Target, an HTH cro/C1-type domain-containing protein from Bacteroidota: MNWKVLKTEEDYNSASIRMMEIFHAEPNTPEGDELDLLIVLVKDYDEKHYHLPELDALDVIKYKMKERGMKAKDLEPIIGSKGHVSAILSGKREITLKMAQKLKDYFSIPAEVFLHSA

Starting binder, a nanobody (VHH): EVQLVESGGGLVQPGGSLRLSCAASGRTAAIGNMAWFRQAPGQEREFVAGIRLSNGNTLYADSVRGRFTNSRDNSKNTLYLQMNSLRAEDTAVYYCAARLLGSRGLINLPSDFNYWGQGTLVTVSS

This is the structural model for those sequences.
Amino acid sequence: MNWKVLKTEEDYNSASIRMMEIFHAEPNTPEGDELDLLIVLVKDYDEKHYHLPELDALDVIKYKMKERGMKAKDLEPIIGSKGHVSAILSGKREITLKMAQKLKDYFSIPAEVFLHSA
Amino acid sequence: EVQLVESGGGLVQPGGSLRLSCAASGRTAAIGNMAWFRQAPGQEREFVAGIRLSNGNTLYADSVRGRFTNSRDNSKNTLYLQMNSLRAEDTAVYYCAARLLGSRGLINLPSDFNYWGQGTLVTVSS
């Protein structure tokens, strides 16, 4: 068990897979100790990256689209061209503060979903 | 392992209020998100409200926005759903669900949640 602070998405995915694999482990056993460490490491990585608004905001936006039966093309009047919309929804392009305001207003999303938009 | 136990369901008149509780136990530090879902007879489970535990961000279904409020106590092991202005269409079995850290799926789909409570019945009837 050679776990270290997680630095990349690949590290995070590997740790997450192992954590899920051994999630049944009993407390105060070698496997349980590994699980407890993995929880700390995965949580640390998640907290460091929770400031990426497109992850949380994208989840909310996609949910609101599904709830209203919307397609990606329906966002073009709100945030721009087909390519721009596609890049935003795939996470390849960051949501700007101006876009976040428009999407918040359109979908009536609580402002705190976008509090960490930088 | 994580265990979830709901409570607080019951019979209430239209316009009334109920407060649901979901107590989590076990390896609760591994929980990344918690949510409430509901299922009316003959229908699929639908998302009601969810919360990301790292930052407290809360999402509501449009049908309950403004009437229902998620909150949690200082221990962060208990999730509450305050349900106000209840309507007949709110009648359902309400389920608490938890998604572990390390999952990046949508927070409003039942398939994204690892652990579920037993459910608590809410009946809104005059």
């Amino acid at each position: 068990m050679n776990w270290k602070v997680l630095k990349t998405e690949e590290d995070y995915n590997s740790a997450s897979i192992r954590m899920m694999e051994i999630f049944h482990a009993e407390p105060n056993t070698p496997e349980g100790d590994e699980l407890d460490l993995l929880i700390v490491l995965v949580k640390d990585y998640d907290e460091k990256h929770y400031h990426l608004p497109e992850l949380d905001a994208l989840d909310v936006i996609k949910y609101k689209m599904k709830e209203r039966g919307m397609k990606a093309k329906d966002l073009e009047p709100i945030i721009g061209s087909k390519g721009h919309v596609s890049a935003i929804l795939s996470g390849k392009r960051e949501i700007t503060l101006k876009m976040a305001q428009k999407l918040k207003d359109y979908f009536s999303i609580p402002a705190e979903v976008f509090l960490h938009s930088a | 392992e994580v265990q979830l136990v709901e409570s607080g369901g019951g019979l209430v008149q239209p316009g009334g209020s109920l407060r649901l509780s979901c107590a989590a136990s076990g390896r609760t530090a591994a929980i990344g998100n918690m949510a409430w879902f509901r299922q009316a007879p003959g229908q699929e489970r639908e998302f009601v409200a969810g919360i990301r535990l790292s930052n407290g961000n809360t999402l509501y279904a449009d049908s309950v926005r403004g009437r229902f409020t998620n909150s949690r106590d200082n221990s962060k092991n208990t999730l509450y759903l305050q349900m106000n202005s209840l309507r007949a269409e709110d009648t359902a079995v309400y389920y608490c669900a938890a998604r572990l850290l390390g999952s990046r799926g949508l927070i409003n789909l039942p398939s994204d949640f690892n652990y579920w409570g037993q459910g608590t019945l809410v009946t809104v009837s005059s």

The site ran from the target's Glu9 and Tyr12, across a hydrophobic patch around Phe23 and Ile39, to Asp46, Tyr50 and beyond. The binder's Val2, Arg27, Ala30, Leu100 and Tyr115 gathered around Phe23, while its Arg27 and Arg104 formed salt bridges with the target's Asp36 and Glu9, respectively.

Residues are numbered sequentially along each chain, without an antibody numbering scheme. All structures and binding outcomes here were computed, not measured.

## Mutant 1: Y115G

According to the structural model, Y115G decreased binding to the target. Tyr115, in the binder's CDR3, had rested against the target's Phe23. Glycine has no side chain to replace that ring, which probably mattered, although the mutant could not be placed reliably on the target. The starting design remained the best design so far.

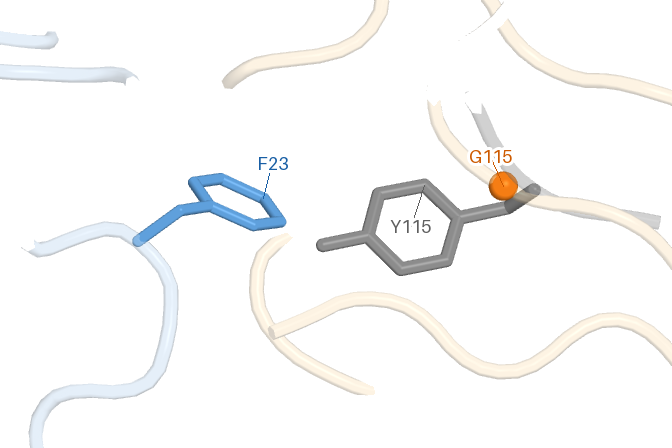
Y115G beside the target's Phe23, with the old side chain in gray, the new in orange and target residues in blue, as in all close-ups. Here and below, any dashes link polar atoms that lie close in one sampled model; the text goes by what most predictions agree on, which may be fewer bonds.

## Mutant 2: G102D

Carrying G102D, the binder was predicted to interact more weakly than the best design so far. The backbone of Gly102, in CDR3, had hydrogen-bonded to the target's Tyr12. No dependable binding mode emerged with aspartate, whose charged side chain may have been hard to accommodate so near the target.

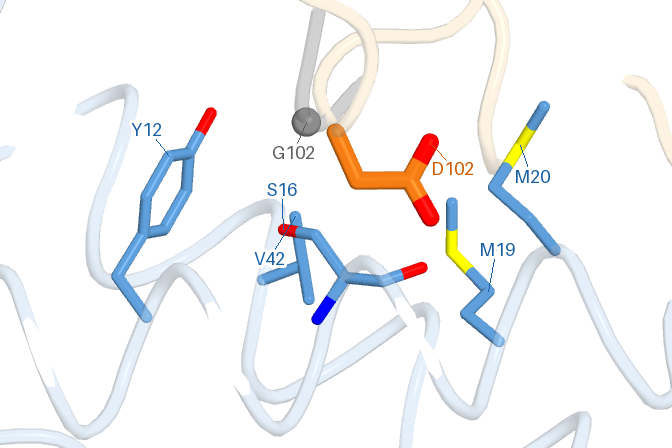
G102D laid onto the earlier pose, with the target's Tyr12, Ser16, Met19, Met20 and Val42.

## Mutant 3: G102S

With G102S engineered into the binder, the target was expected to find it a looser partner. Serine is small and neutral, yet it too left the binding mode uncertain. Charge alone therefore seemed an insufficient explanation, and the binder's approach to the target's Tyr12 may have depended on glycine's size or backbone freedom.

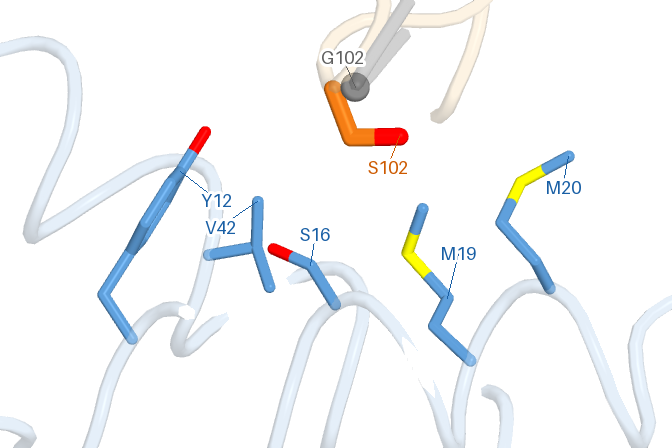
G102S with the target's Tyr12, Ser16, Met19, Met20 and Val42.

## Mutant 4: A29Y

In the model, A29Y reduced binding. Ala29, in the binder's CDR1, had only grazed the target's Ile39 and Lys43. Tyrosine may have been too bulky for the gap, but without a trustworthy model of the complex, the cause remained open. The starting design was kept.

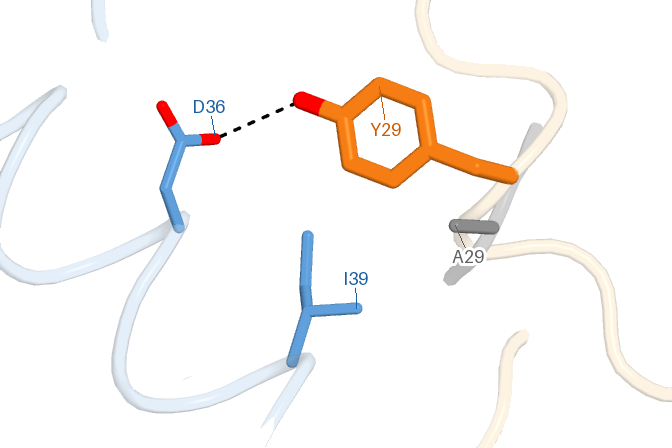
A29Y with the target's Asp36 and Ile39.

## Mutant 5: G32R

The binder carrying G32R had a stronger predicted interaction than the best design so far. Gly32, in CDR1, had made no lasting contact. Arginine formed a salt bridge with the target's Asp46, and both hydrogen-bonded to and packed against its Tyr50. A long, positive side chain suits an acid beside an aromatic ring, and these gains apparently outweighed a hydrogen bond lost by the binder's framework Arg65. G32R was carried forward.

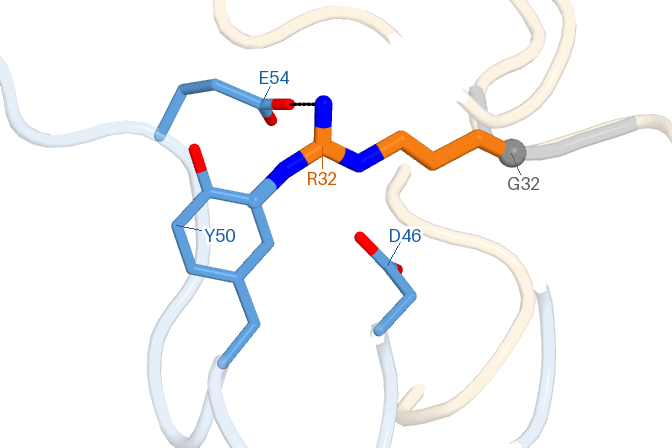
G32R with the target's Asp46, Tyr50 and Glu54, the old binder laid onto the new pose.

## Mutant 6: R32L

Introducing R32L made the binder a looser partner in the prediction. Leucine kept none of arginine's contacts with the target's Asp46 and Tyr50, and the binder repositioned. This suggested that the position needed reach and charge, beyond simply having a side chain. Arg32 stayed.

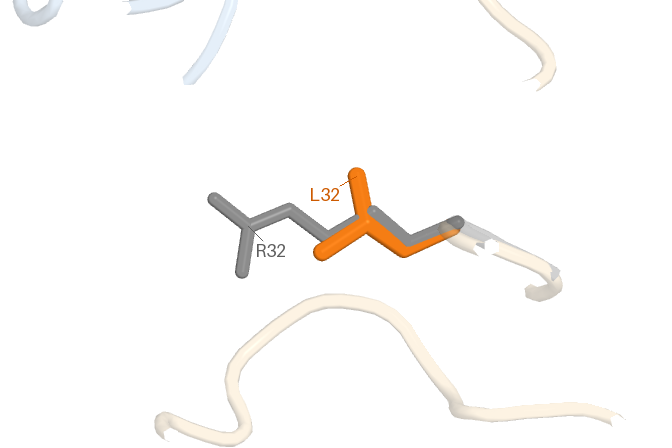
R32L, the old binder laid onto the new pose, with no target residue close enough to draw.

## Mutant 7: R32G and R104K

According to the model, R32G and R104K together decreased binding. Restoring glycine removed the binder's position 32 contacts with the target's Asp46 and Tyr50. In CDR3, Lys104 preserved the salt bridge to the target's Glu9 but traded arginine's contacts with Tyr50 for a hydrogen bond to Asn13, and the binder moved. Losing Arg32 could have sufficed, so lysine's own effect was unresolved. Neither mutation was kept.

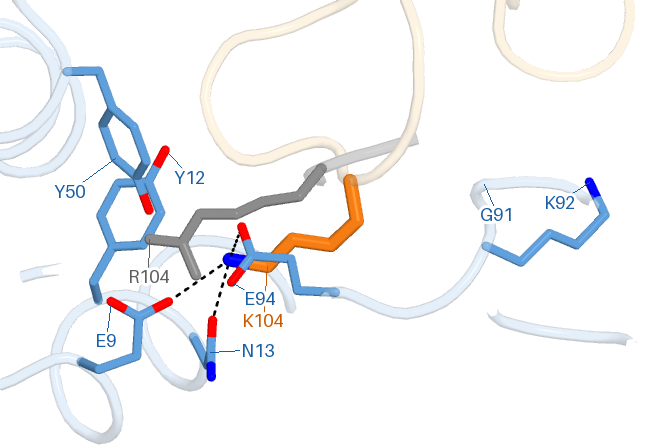
R104K with the target's Glu9, Tyr12, Asn13 and Tyr50 among the residues drawn.

## Mutant 8: Y115V

With Y115V, the computed interaction was weaker than that of the best design so far. Valine, though hydrophobic, was apparently too short to maintain contact with the target's Phe23. The binder also shifted, losing its Glu1 packing on the target's His24 and its Gly102 hydrogen bond to the target's Tyr12.

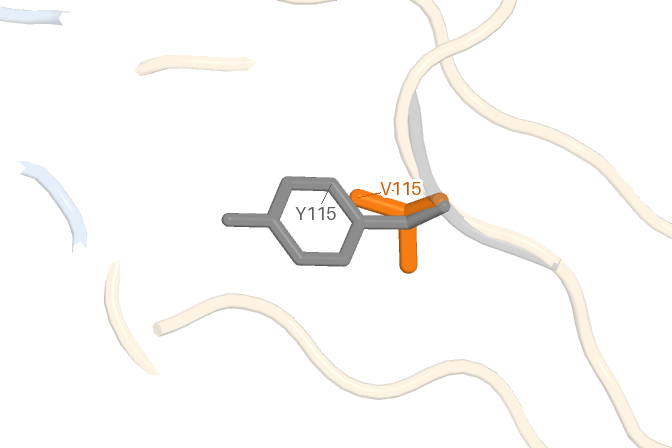
Y115V, the old binder laid onto the new pose, with no target residue near enough to show.

## Mutant 9: L100M

Given L100M, the binder was expected to hold the target more loosely. Leu100, in CDR3, had packed against the target's Met20 and Phe23, whereas methionine reached only Phe23. Branched leucine probably filled this space better than a flexible, unbranched chain. The G32R binder remained the best design so far.

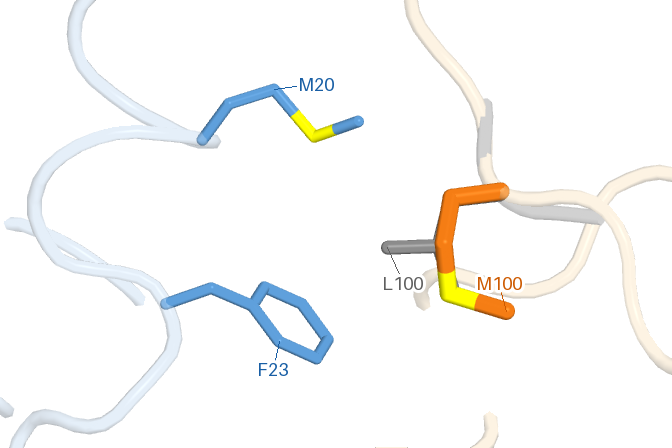
L100M with the target's Met20 and Phe23, the old binder laid onto the new pose.

## Mutant 10: N57R and I107M

The model indicated that N57R and I107M together increased binding. Neither Asn57 in CDR2 nor Ile107 in CDR3 had touched the target consistently. As the binder resettled, Arg57 hydrogen-bonded to the backbone of the target's Pro53, and Met107 brushed its Asp56. Longer side chains may have helped span the gap, but neither mutation could be credited alone. Both were carried forward.

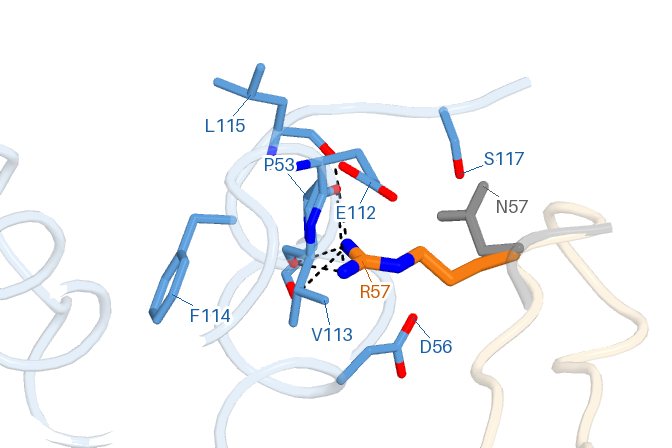
N57R with target residues including Pro53, Asp56 and Glu112, the old binder laid onto the new pose.

## Mutant 11: G105I

Carrying G105I, the binder formed a far weaker predicted interaction than the best design so far. Gly105, in CDR3, had just skimmed the target's Asp59, while isoleucine packed on its Leu55 and Tyr63. The binder shifted and gained other contacts, but lost those of its Arg52, Ser54 and Leu101 with the target's Asp46, Glu47 and Lys43, respectively. The added bulk seemingly displaced more valuable interactions.

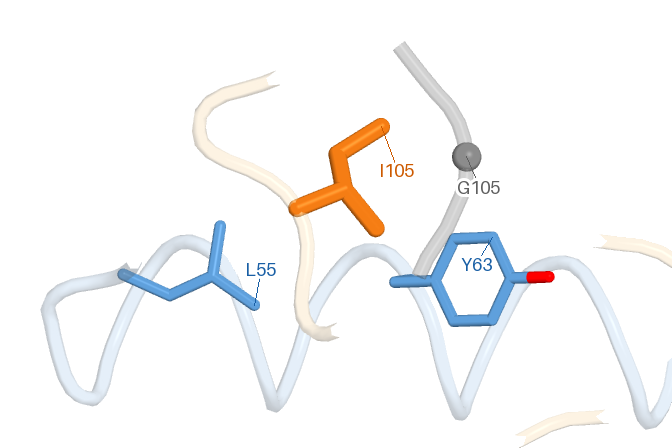
G105I with the target's Leu55 and Tyr63, the old binder laid onto the new pose.

## Mutant 12: R27F

With R27F built in, the target was predicted to find the binder a much looser partner. In CDR1, phenylalanine retained arginine's packing on the target's Phe23, Leu35 and Ile39. It could supply neither the salt bridge to Asp36 nor the hydrogen bond to the Ala25 backbone, and the binder moved. Arginine probably suited this spot because its hydrocarbon stem covered the patch while its charged tip anchored the edge.

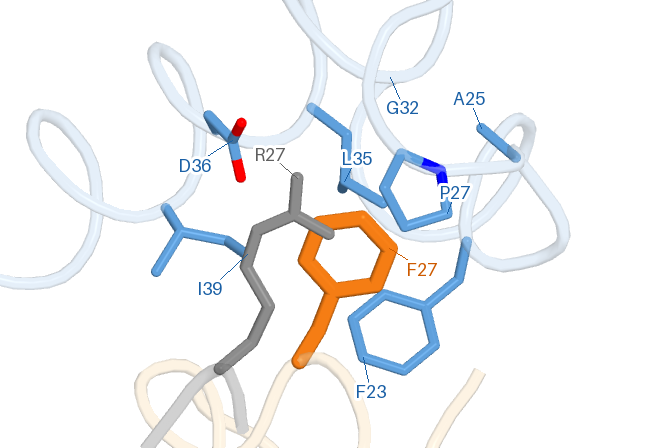
R27F with target residues including Phe23, Ala25, Leu35, Asp36 and Ile39.

## Mutant 13: Y115L

According to the model, Y115L greatly decreased binding. Leucine made only glancing contact with the target's Phe23. The binder shifted, gaining hydrogen bonds through its Arg27 and Asn55 but losing Ser54's packing on the target's Glu47. With glycine and valine also disfavored, a large aromatic ring seemed important here. The design from mutant 10 was retained.

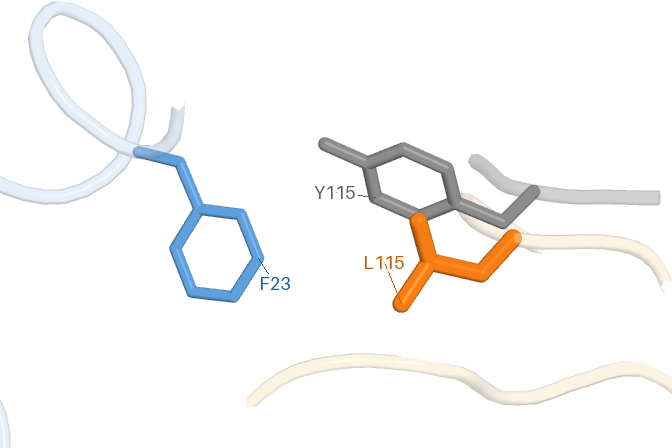
Y115L beside the target's Phe23.

## Mutant 14: L101Y

The binder bearing L101Y had a stronger computed interaction than the best design so far. In CDR3, tyrosine kept leucine's packing on the target's Lys43 and Asp46, and added packing and a hydrogen bond with Glu47. After a shift, the binder's Arg52 formed a salt bridge with that glutamate, and its Ser54 exchanged packing there for a hydrogen bond. A ring with a polar tip plausibly suited this charged surface. L101Y was carried forward.

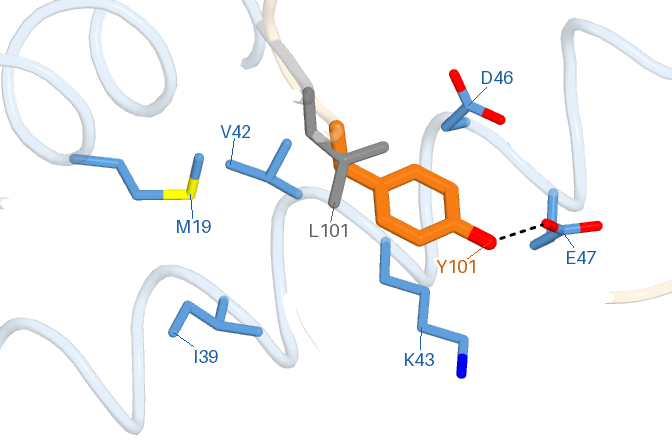
L101Y with target residues including Lys43, Asp46 and Glu47.

## Mutant 15: G102K

Engineering in G102K gave a far looser partner in the prediction. The binder's Gly102 now lay in light contact with the target's Tyr12, Ser16 and Val42. Lysine packed on the target's Met20, and the binder was displaced. A long, charged side chain probably fitted poorly in this tight, largely nonpolar space.

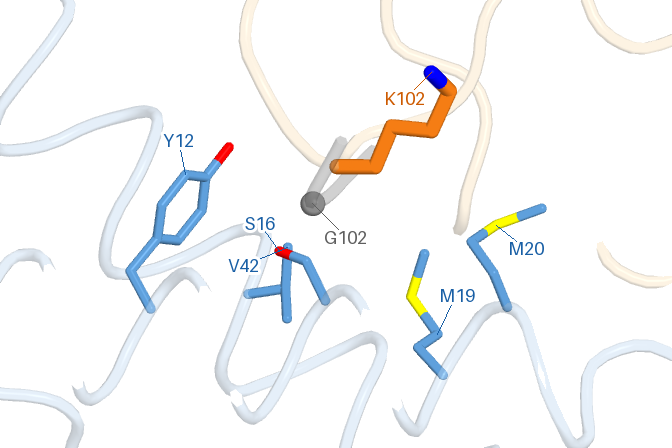
G102K with the target's Tyr12, Ser16, Met19, Met20 and Val42.

## Mutant 16: G102M

In the structural model, G102M lowered binding. Unlike glycine, methionine packed on the target's Ser16, Met19 and Met20. However, the binder shifted, and although its Tyr101 backbone gained a hydrogen bond to the target's Tyr12, its Leu100 lost contact with Met20. Even a nonpolar side chain appeared to crowd the loop.

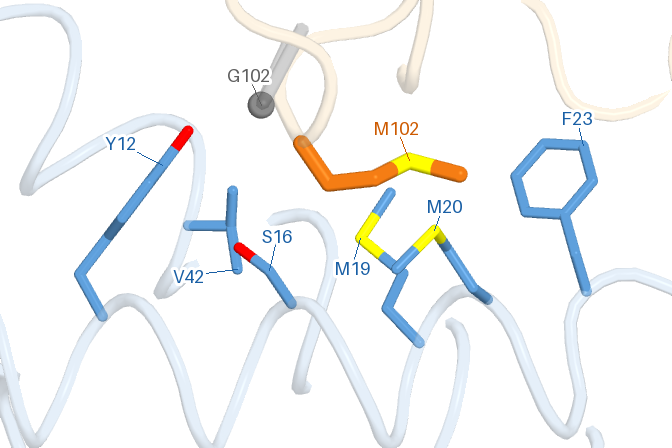
G102M with target residues including Ser16, Met19 and Met20.

## Mutant 17: G102Q

With G102Q, the binder's predicted interaction fell below that of the best design so far. Glutamine packed on the target's Ser16, Met19 and Met20, its backbone hydrogen-bonded to Tyr12, and the repositioned binder gained contacts elsewhere. These additions did not explain the outcome. Since every replacement tried was disfavored, glycine's compactness or flexibility remained the likeliest requirement.

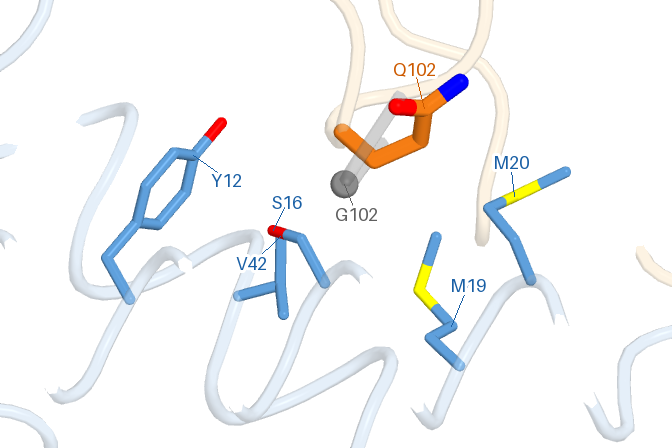
G102Q with the target's Tyr12, Ser16, Met19, Met20 and Val42.

## Mutant 18: N33Y and R52N

With N33Y and R52N introduced, the target was expected to find the binder a looser partner. In CDR1, Tyr33 swapped asparagine's hydrogen bond to the target's Glu54 for packing on its Leu52. In CDR2, Asn52 hydrogen-bonded to Glu54 but lacked arginine's salt bridges to the target's Asp46 and Glu47 and its hydrogen bond to the Tyr50 backbone. The binder shifted, and its Ser54 also let go of Glu47. Lost charge pairing was a plausible cause, though the mutations were not tested separately.

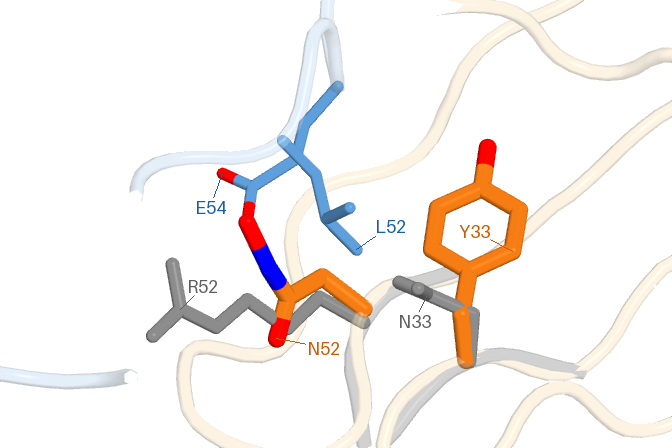
N33Y and R52N with the target's Leu52 and Glu54, the old binder laid onto the new pose.

## The resulting design

The best design overall was mutant 14, combining G32R, N57R, I107M and L101Y. It was predicted to bind far better than the start, with a confidently modelled interface.

Its sequence: EVQLVESGGGLVQPGGSLRLSCAASGRTAAIRNMAWFRQAPGQEREFVAGIRLSNGRTLYADSVRGRFTNSRDNSKNTLYLQMNSLRAEDTAVYYCAARLYGSRGLMNLPSDFNYWGQGTLVTVSS

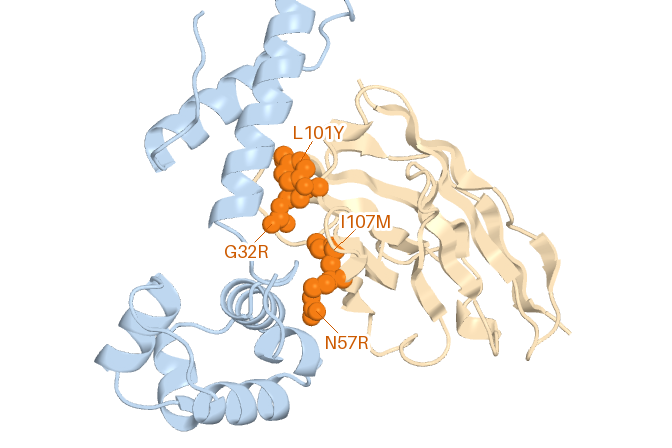
The whole final complex, with the target in pale blue, the binder in pale orange and the side chains that differ from the start as orange spheres.

The predictions favored a binder that enclosed the target's Phe23 and paired with the acidic residues along the site. At the hydrophobic patch, that meant an aromatic Tyr115, a branched Leu100 and an Arg27 that also reached the target's Asp36. Against the target's Asp46 and Glu47, it meant positive charge from Arg32, probably also Arg52, and the ring and hydroxyl of Tyr101. The binder's Arg104 linked the target's Glu9 and Tyr50. Arg57 and Met107 were supported only as a pair, and only Met107 held a steady contact in the final model, against the target's Glu54.

The predictions also favored leaving the binder's Ala29, Gly102 and Gly105 small. They argued against shrinking Tyr115, replacing the arginines at 27 or 32 with nonpolar residues, and adding bulk that created new contacts at the expense of established ones.